# Reading a nanobody interface on a Bacteroidales amidase

The nanobody covered a largely hydrophobic surface of a Bacteroidales N-acetylmuramoyl-L-alanine amidase, made up of one face of a helix, neighbouring strands and an adjoining loop.

Target sequence: MRPTDIRYIVVHCSATRASQSYSPEALERDHRARGFRSAGYHFYIRRSGAIIPLRPLEQIGAHARGYNRSSYGVCYEGGLDEAGRPADTRTAEQRTALRQLLEHLHTLAPQATILGHRDLSPDRNGDGRITPDEWIKLCPCFDAQREYHDISISPISHATE

Starting nanobody: DVQLVESGGGLVQAGGSLRLSCAASGFPFFAYNMYWGRQAPGKGREWVSGINQDGSRTAYASSVKGRFTISRDNAKNTLYLQMNNLKPEDTALYYCARDLSGELVRSVDGFDHWGQGTQVTVSS

Folding the sequences together gives this model.
């Protein structure tokens, strides 16, 4: 993939509890067990805020069916509360790391829109909105499209006003 | 496209100093462990030094420890190598590299990208 091919930057969660350590090695192993060559995301963000590169940006990911050829995939560790229910479990460090990484990726692909995995519903009715009933409780367990809208509409290093 | 562009090489007398720079573009530089390698004429690539994402951990080959200092400036997307007390055996093409591992490694075998390098020549 070239940066000019990218239309989306898709935010995911690992669907793990805060008490559960989900290492990059475990993520890689689990994706290989599902038949992937390697981890399907381009980046993984640990609860500490550590950013772990997985798949090179020039490689097609395996993280969003129908969108892999035109997107970068970014996954944060978490997404479940201690009862196993969908929740925004992002640490302060993860929030900072996500924003920093997404800003940089948008600089590389300024035409891309930042979305959550749940925002890629194939049943959009053509008005550009996803109804409340289509909001899934999983991935990434927060409203990434709204939270990162300021980045999605930002011009890259341009004189703006 | 990923680019790594080294500069700061040159001819220096033994005991002298040089500071190498590596300008990175096309990837989120701050998210990668970064490395210096070198290649002397007629020899294979040699691992020289590594630095983790935020610069909190560094590693050096035994041949350069105490003389070389790796550093990075993530705001400038730039990797540095301060080389002090240079010796004729430090003469090589120096290149910066990245690796996809989450841990600092002491091998050139895992590098997925490297620059064309900058020549360092240390005269007696």
């Amino acid at each position: 993939m070239r940066p000019t091919d990218i239309r989306y930057i898709v935010v995911h969660c690992s669907a793990t509890r805060a008490s559960q350590s989900y290492s990059p090695e475990a993520l890689e192993r689990d994706h290989r067990a599902r038949g992937f060559r390697s981890a399907g995301y381009h980046f993984y963000i640990r609860r500490s805020g550590a950013i772990i590169p997985l798949r090179p940006l020039e490689q097609i990911g395996a993280h969003a069916r129908g969108y892999n050829r035109s997107s970068y995939g970014v996954c944060y560790e978490g997404g479940l509360d201690e009862a196993g229910r969908p929740a925004d479990t992002r640490t302060a460090e993860q929030r900072t790391a996500l924003r920093q990484l997404l800003e940089h990726l948008h600089t590389l692909a300024p035409q891309a829109t930042i979305l959550g995995h749940r925002d890629l519903s194939p049943d959009r009715n053509g008005d550009g909105r996803i109804t409340p009933d289509e909001w899934i409780k999983l991935c990434p367990c927060f409203d990434a499209q709204r939270e990162y809208h300021d980045i999605s509409i930002s011009p890259i290093s341009h004189a703006t006003e | 496209d990923v680019q790594l562009v080294e500069s700061g090489g040159g001819l220096v007398q033994a005991g002298g100093s040089l500071r190498l720079s590596c300008a990175a573009s096309g990837f989120p530089f701050f998210a990668y462990n970064m490395y210096w390698g070198r290649q002397a004429p007629g020899k294979g690539r040699e691992w020289v030094s590594g630095i983790n994402q935020d610069g909190s951990r560094t590693a050096y080959a035994s041949s350069v420890k105490g003389r070389f200092t790796i550093s990075r400036d993530n705001a400038k997307n730039t990797l540095y190598l301060q080389m002090n007390n240079l010796k004729p055996e430090d003469t090589a093409l120096y290149y910066c590299a990245r690796d996809l591992s989450g841990e600092l490694v002491r091998s050139v075998d895992g590098f997925d990208h490297w620059g064309q390098g900058t020549q360092v020549t240390v005269s007696s």

The structures, and every judgement of whether a substitution helped or hurt binding, were computed rather than measured. Numbering is sequential along each chain, with no antibody scheme applied. Each design was built on and compared with the best so far, called the parent.

## 1. R98T

The binder's Arg98, in CDR3, only grazed target Pro56 and Glu58. The model reported greatly impaired binding for R98T. No reliable complex emerged. Such light contacts hardly explain the loss, so the arginine may have supported the loop's shape.

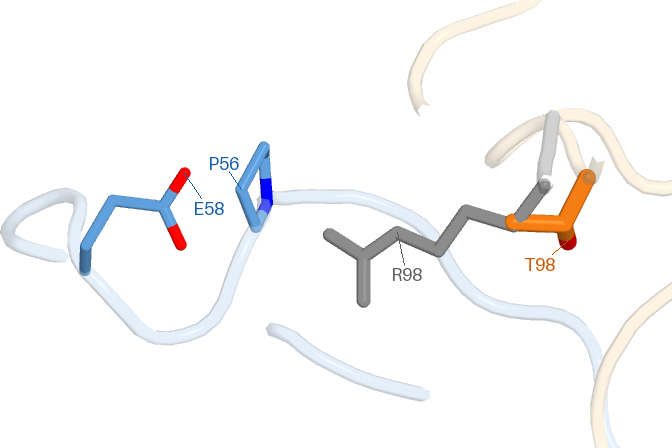
R98T near target Pro56 and Glu58, with the old side chain gray, the new one orange and target residues blue. Throughout, dashed lines are the polar contacts of just the one model drawn; a bond that most other predictions lack is treated as absent in the text.

## 2. G26N and F30Y

In CDR1, Gly26 brushed target Leu108, while Phe30 lay against target Ile51, Gln100, Leu101 and His104. With both substitutions, binding was expected to fall far below the parent's. The binder could not be placed confidently, and this design alone could not apportion the blame.

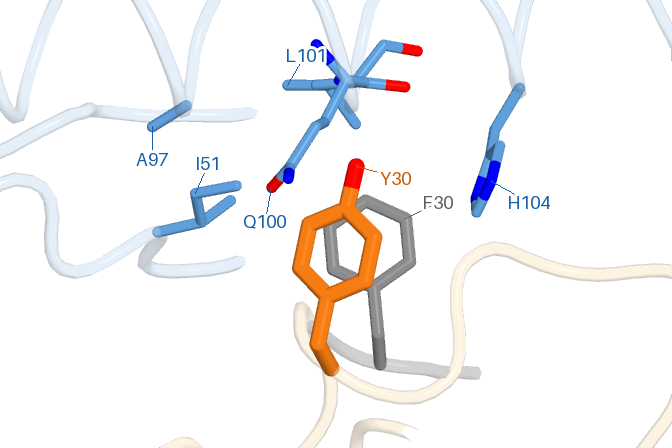
F30Y among target Ile51, Ala97, Gln100, Leu101 and His104.

## 3. D99A

Asp99 in CDR3 had no consistent contact with the target. Once the binder acquired D99A, the complex was predicted to be much more stable. Ala99 merely skimmed target Pro53, so the gain probably came from removing a charge poorly suited to this nonpolar neighbourhood. D99A was carried forward.

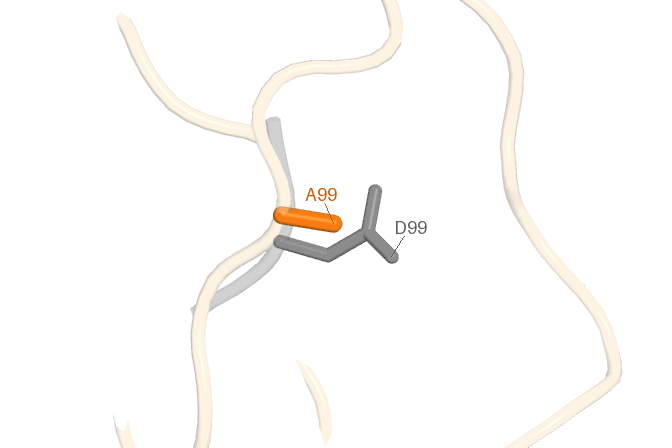
D99A, with no target residue close enough to be drawn.

## 4. Q53D

The parent's Gln53, in CDR2, hydrogen-bonded to the backbone of target Ile51. Given Q53D, predicted binding dropped. Asp53 lost the bond and scarcely reached that residue, plausibly because aspartate is shorter and lacks glutamine's amide donor.

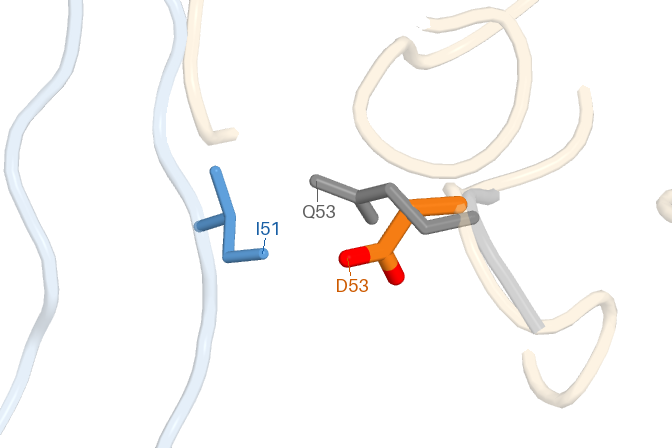
Q53D beside target Ile51.

## 5. L100F

Leu100 in CDR3 rested on target Pro53 and Pro56. Carrying L100F, the nanobody was predicted to be a weaker binder than the parent. The ring lay along target Pro53, Leu54, Arg55 and Pro56, a broader footprint that left the decline unexplained.

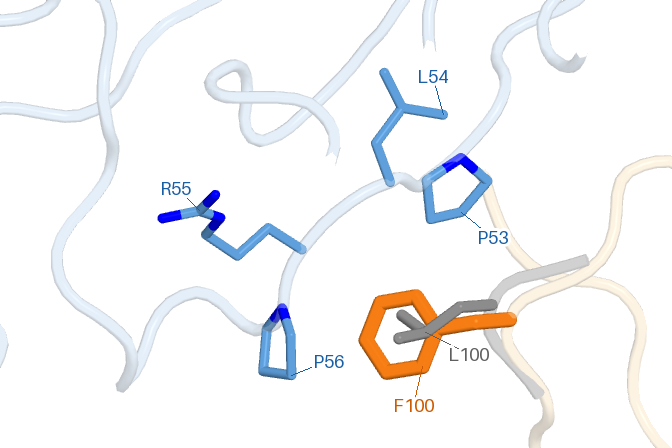
L100F with target Pro53, Leu54, Arg55 and Pro56.

## 6. G110S and D112F

In CDR3, Gly110 made no lasting target contact, and Asp112 lightly touched target Pro56. The model indicated improved binding for the pair. Phe112 packed against that proline, while Ser110 stayed out of contact. Aromatic rings pair well with proline, making Phe112 the likelier contributor, but neither substitution was tested alone. Both were kept.

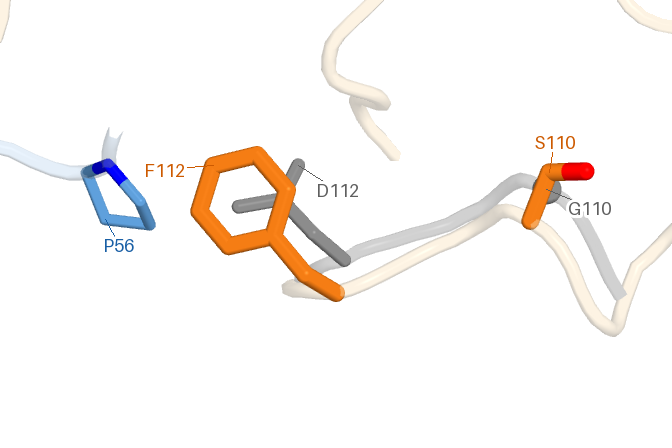
D112F and G110S with target Pro56.

## 7. F30W and G102M

The binder's Phe30 bridged target Ile51 and the helix residues Gln100, Leu101 and His104, while Gly102 in CDR3 grazed target Ile52. With F30W and G102M, binding was expected to decrease sharply.

Trp30 kept the same partners, and Met102 packed against target Pro24 and Ile52. However, binder Ala31 and Gln53 lost their hold on target Ile51, and binder Leu100 lost the contact it had in the parent with target Arg55. Extra bulk at either site may have shifted the binder.

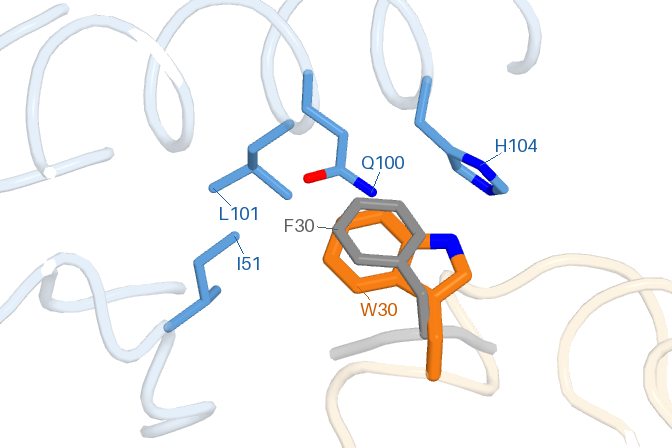
F30W among target Ile51, Gln100, Leu101 and His104.

## 8. A31L

Ala31 in CDR1 sat against target Ile51. With A31L in place, the modelled complex was far less stable. No dependable binding mode was found, suggesting that the space held a methyl group but could not take a leucine.

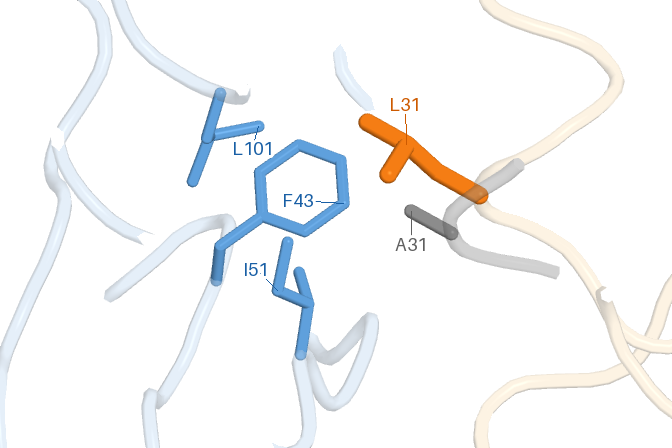
A31L near target Phe43, Ile51 and Leu101.

## 9. P28V

Pro28 in CDR1 nestled against target Phe43, Leu101 and His104. Given P28V, computed binding fell. Valine retained those partners and added target Leu105, so the cost may have lain in losing proline's compact ring and its restraint on the backbone.

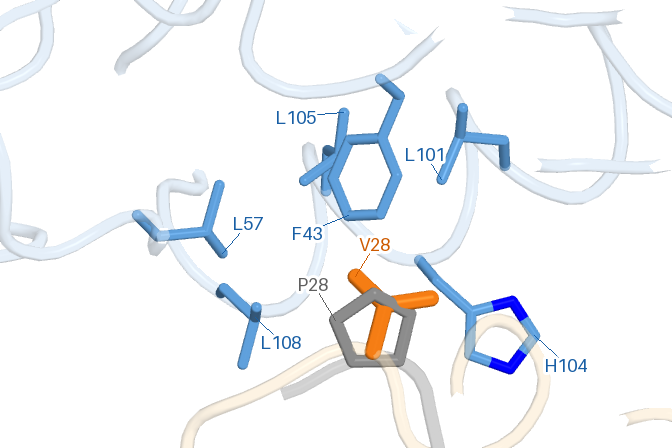
P28V among target Phe43, Leu101, His104 and Leu105.

## 10. P28I

Isoleucine replaced the same binder proline, which contacted target Phe43, Leu101 and His104. Carrying P28I, the nanobody was predicted to bind far more weakly than the parent. Ile28 additionally reached target Leu105 and Leu108, but binder Ala31 came off target Ile51 and binder Leu100 off target Arg55. The larger side chain probably gained its local contacts by unseating other parts of the interface.

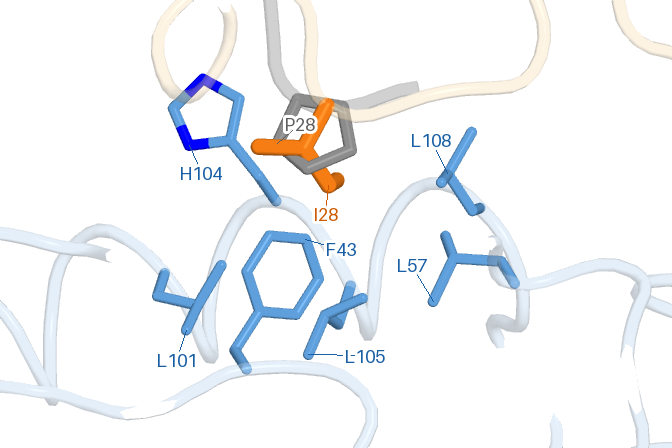
P28I among target Phe43, Leu101, His104, Leu105 and Leu108.

## 11. A99F

The parent's Ala99 made only glancing contact with target Pro53. For A99F, the model returned impaired binding. Phe99 found no steady partner on the target. Taken with the aspartate result, this suggested that the position suited a side chain that was small as well as uncharged.

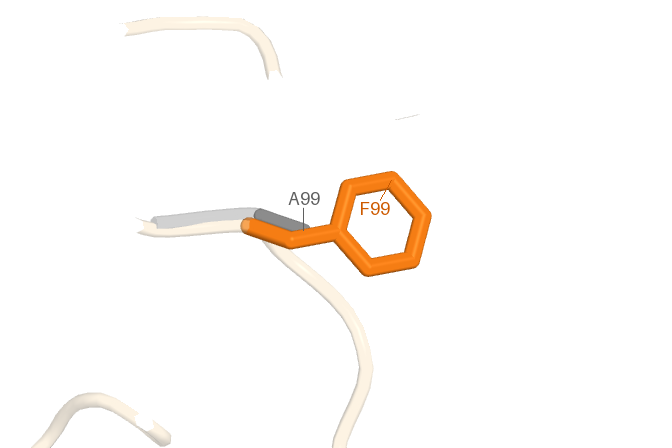
A99F, with no target residue near enough to be shown.

## 12. F30Y

This substitution added only a hydroxyl to binder Phe30, which met target Ile51, Gln100, Leu101 and His104. With F30Y alone, binding was expected to decrease steeply relative to the parent. The variant had no trustworthy placement, perhaps because the snug site offered the hydroxyl neither room nor a hydrogen-bond partner. F30Y could therefore have accounted for design 2, although the effect of G26N remained unknown.

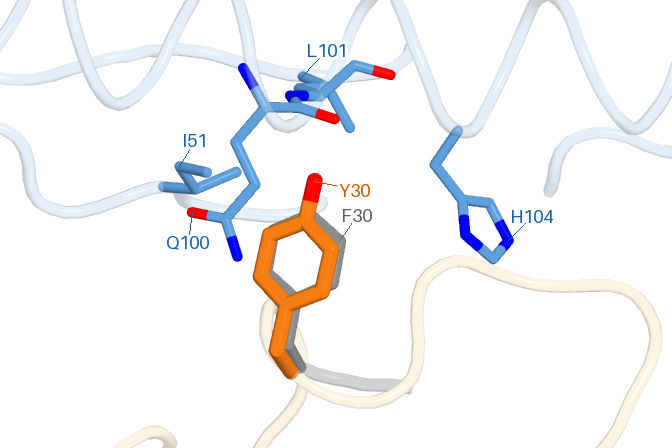
F30Y laid onto the parent's pose, with target Ile51, Gln100, Leu101 and His104.

## 13. Q53L

The binder's Gln53 offered its side-chain amide to the backbone of target Ile51. Once the binder acquired Q53L, the complex was computed to be much less stable. Leu53 only brushed that residue, and binder Leu100 lost target Arg55. Both leucine and aspartate gave up the hydrogen bond, which pointed to that bond as glutamine's contribution.

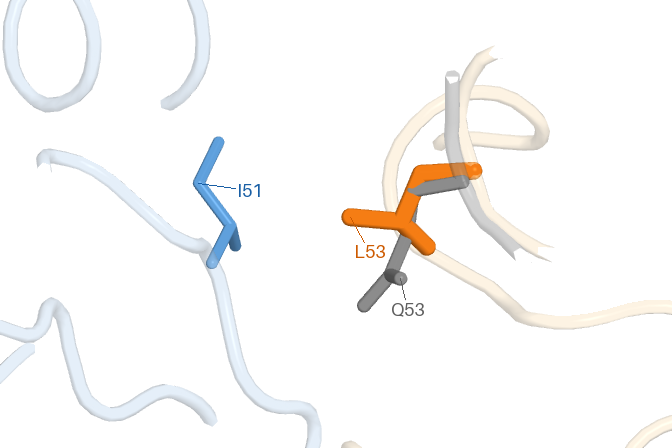
Q53L beside target Ile51.

## 14. S101G

Ser101 in CDR3 lay at the edge of contact with target Ile52 and Pro53. Given S101G, predicted binding rose. Gly101 formed a backbone-to-backbone hydrogen bond with target Pro53. Glycine's small size and conformational freedom probably let the main chain approach and orient for that bond. This design became the parent.

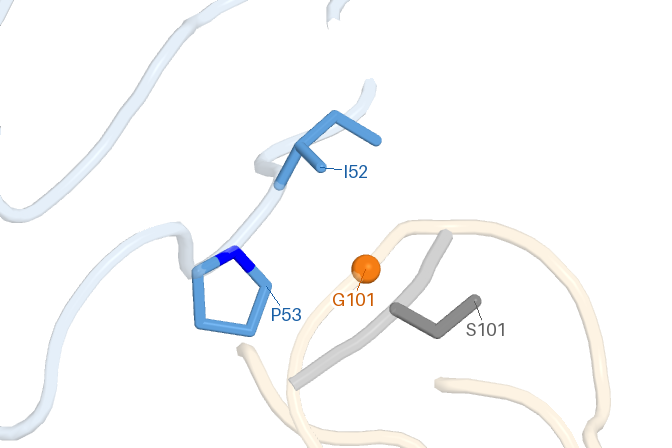
S101G with target Ile52 and Pro53.

## 15. A31L and Y32K

In CDR1, Ala31 touched target Ile51, and Tyr32 leaned on target Phe43 and Pro53. Carrying A31L and Y32K, the nanobody was expected to be a far weaker binder. Modelling gave no convincing complex. Lysine seemed a poor substitute for a ring on this nonpolar patch, but A31L had been very damaging alone, so the effect of Y32K could not be separated.

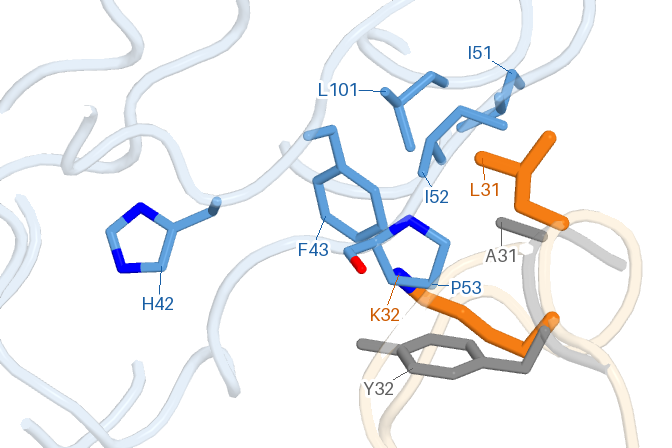
A31L and Y32K laid onto the parent's pose, near target Phe43, Ile51, Pro53 and Leu101.

## 16. P28Y and Q53W

Binder Pro28 fitted against target Phe43, Leu101 and His104, while binder Gln53 bonded to the backbone of target Ile51. Given P28Y and Q53W, predicted binding dropped heavily. No reliable pose remained to inspect. Crowding and loss of the hydrogen bond were both plausible from earlier variants at these positions, though neither was isolated here.

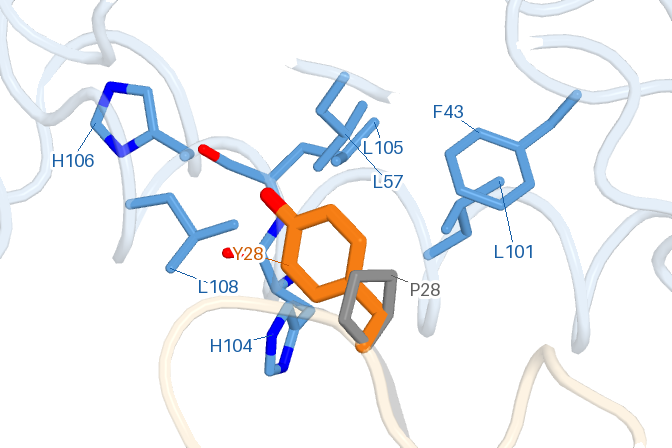
P28Y laid onto the parent's pose, near target Phe43, Leu101, His104, Leu105 and Leu108.

## What this target wants from a binder

Design 14 was the best overall, combining D99A, S101G, G110S and D112F. Its interface was modelled confidently, and its predicted binding was far better than the starting nanobody's.

Final sequence: DVQLVESGGGLVQAGGSLRLSCAASGFPFFAYNMYWGRQAPGKGREWVSGINQDGSRTAYASSVKGRFTISRDNAKNTLYLQMNNLKPEDTALYYCARALGGELVRSVDSFFHWGQGTQVTVSS

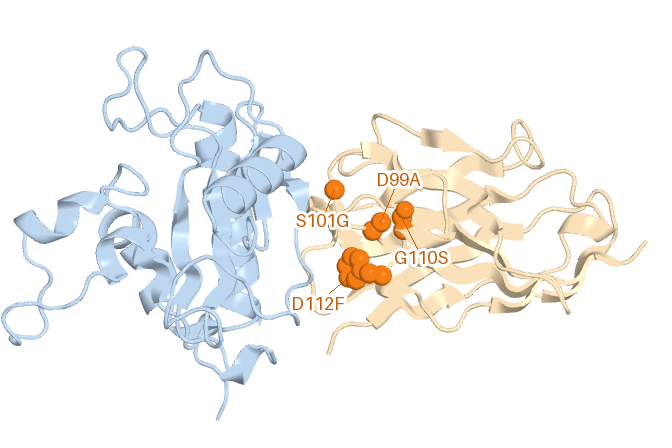
The whole final complex, with the target pale blue, the binder pale orange and side chains that differ from the start as orange spheres.

Against the target's helix and strands, the predictions favored a closely fitted CDR1, with proline at 28, phenylalanine at 30 and alanine at 31. Binder Tyr32 covered target Phe43 and Pro53, and the backbone of binder Phe27 hydrogen-bonded to target His104, though neither position was varied alone. In CDR2, they favored Gln53 for its bond to the backbone of target Ile51.

In CDR3, they favored retaining Arg98, with a small uncharged residue at 99, leucine at 100 along target Pro53 to Pro56, and glycine at 101 for a main-chain hydrogen bond. Binder Phe112, introduced together with Ser110, supplied a ring against target Pro56.

The predictions argued against extra bulk at binder positions 28, 31, 99 and 100, a hydroxyl on the ring at 30, aspartate at 99 and loss of the amide at 53. Larger side chains repeatedly touched more of the target while predicted binding fell, so any new contact had to be weighed against the fit of the whole interface.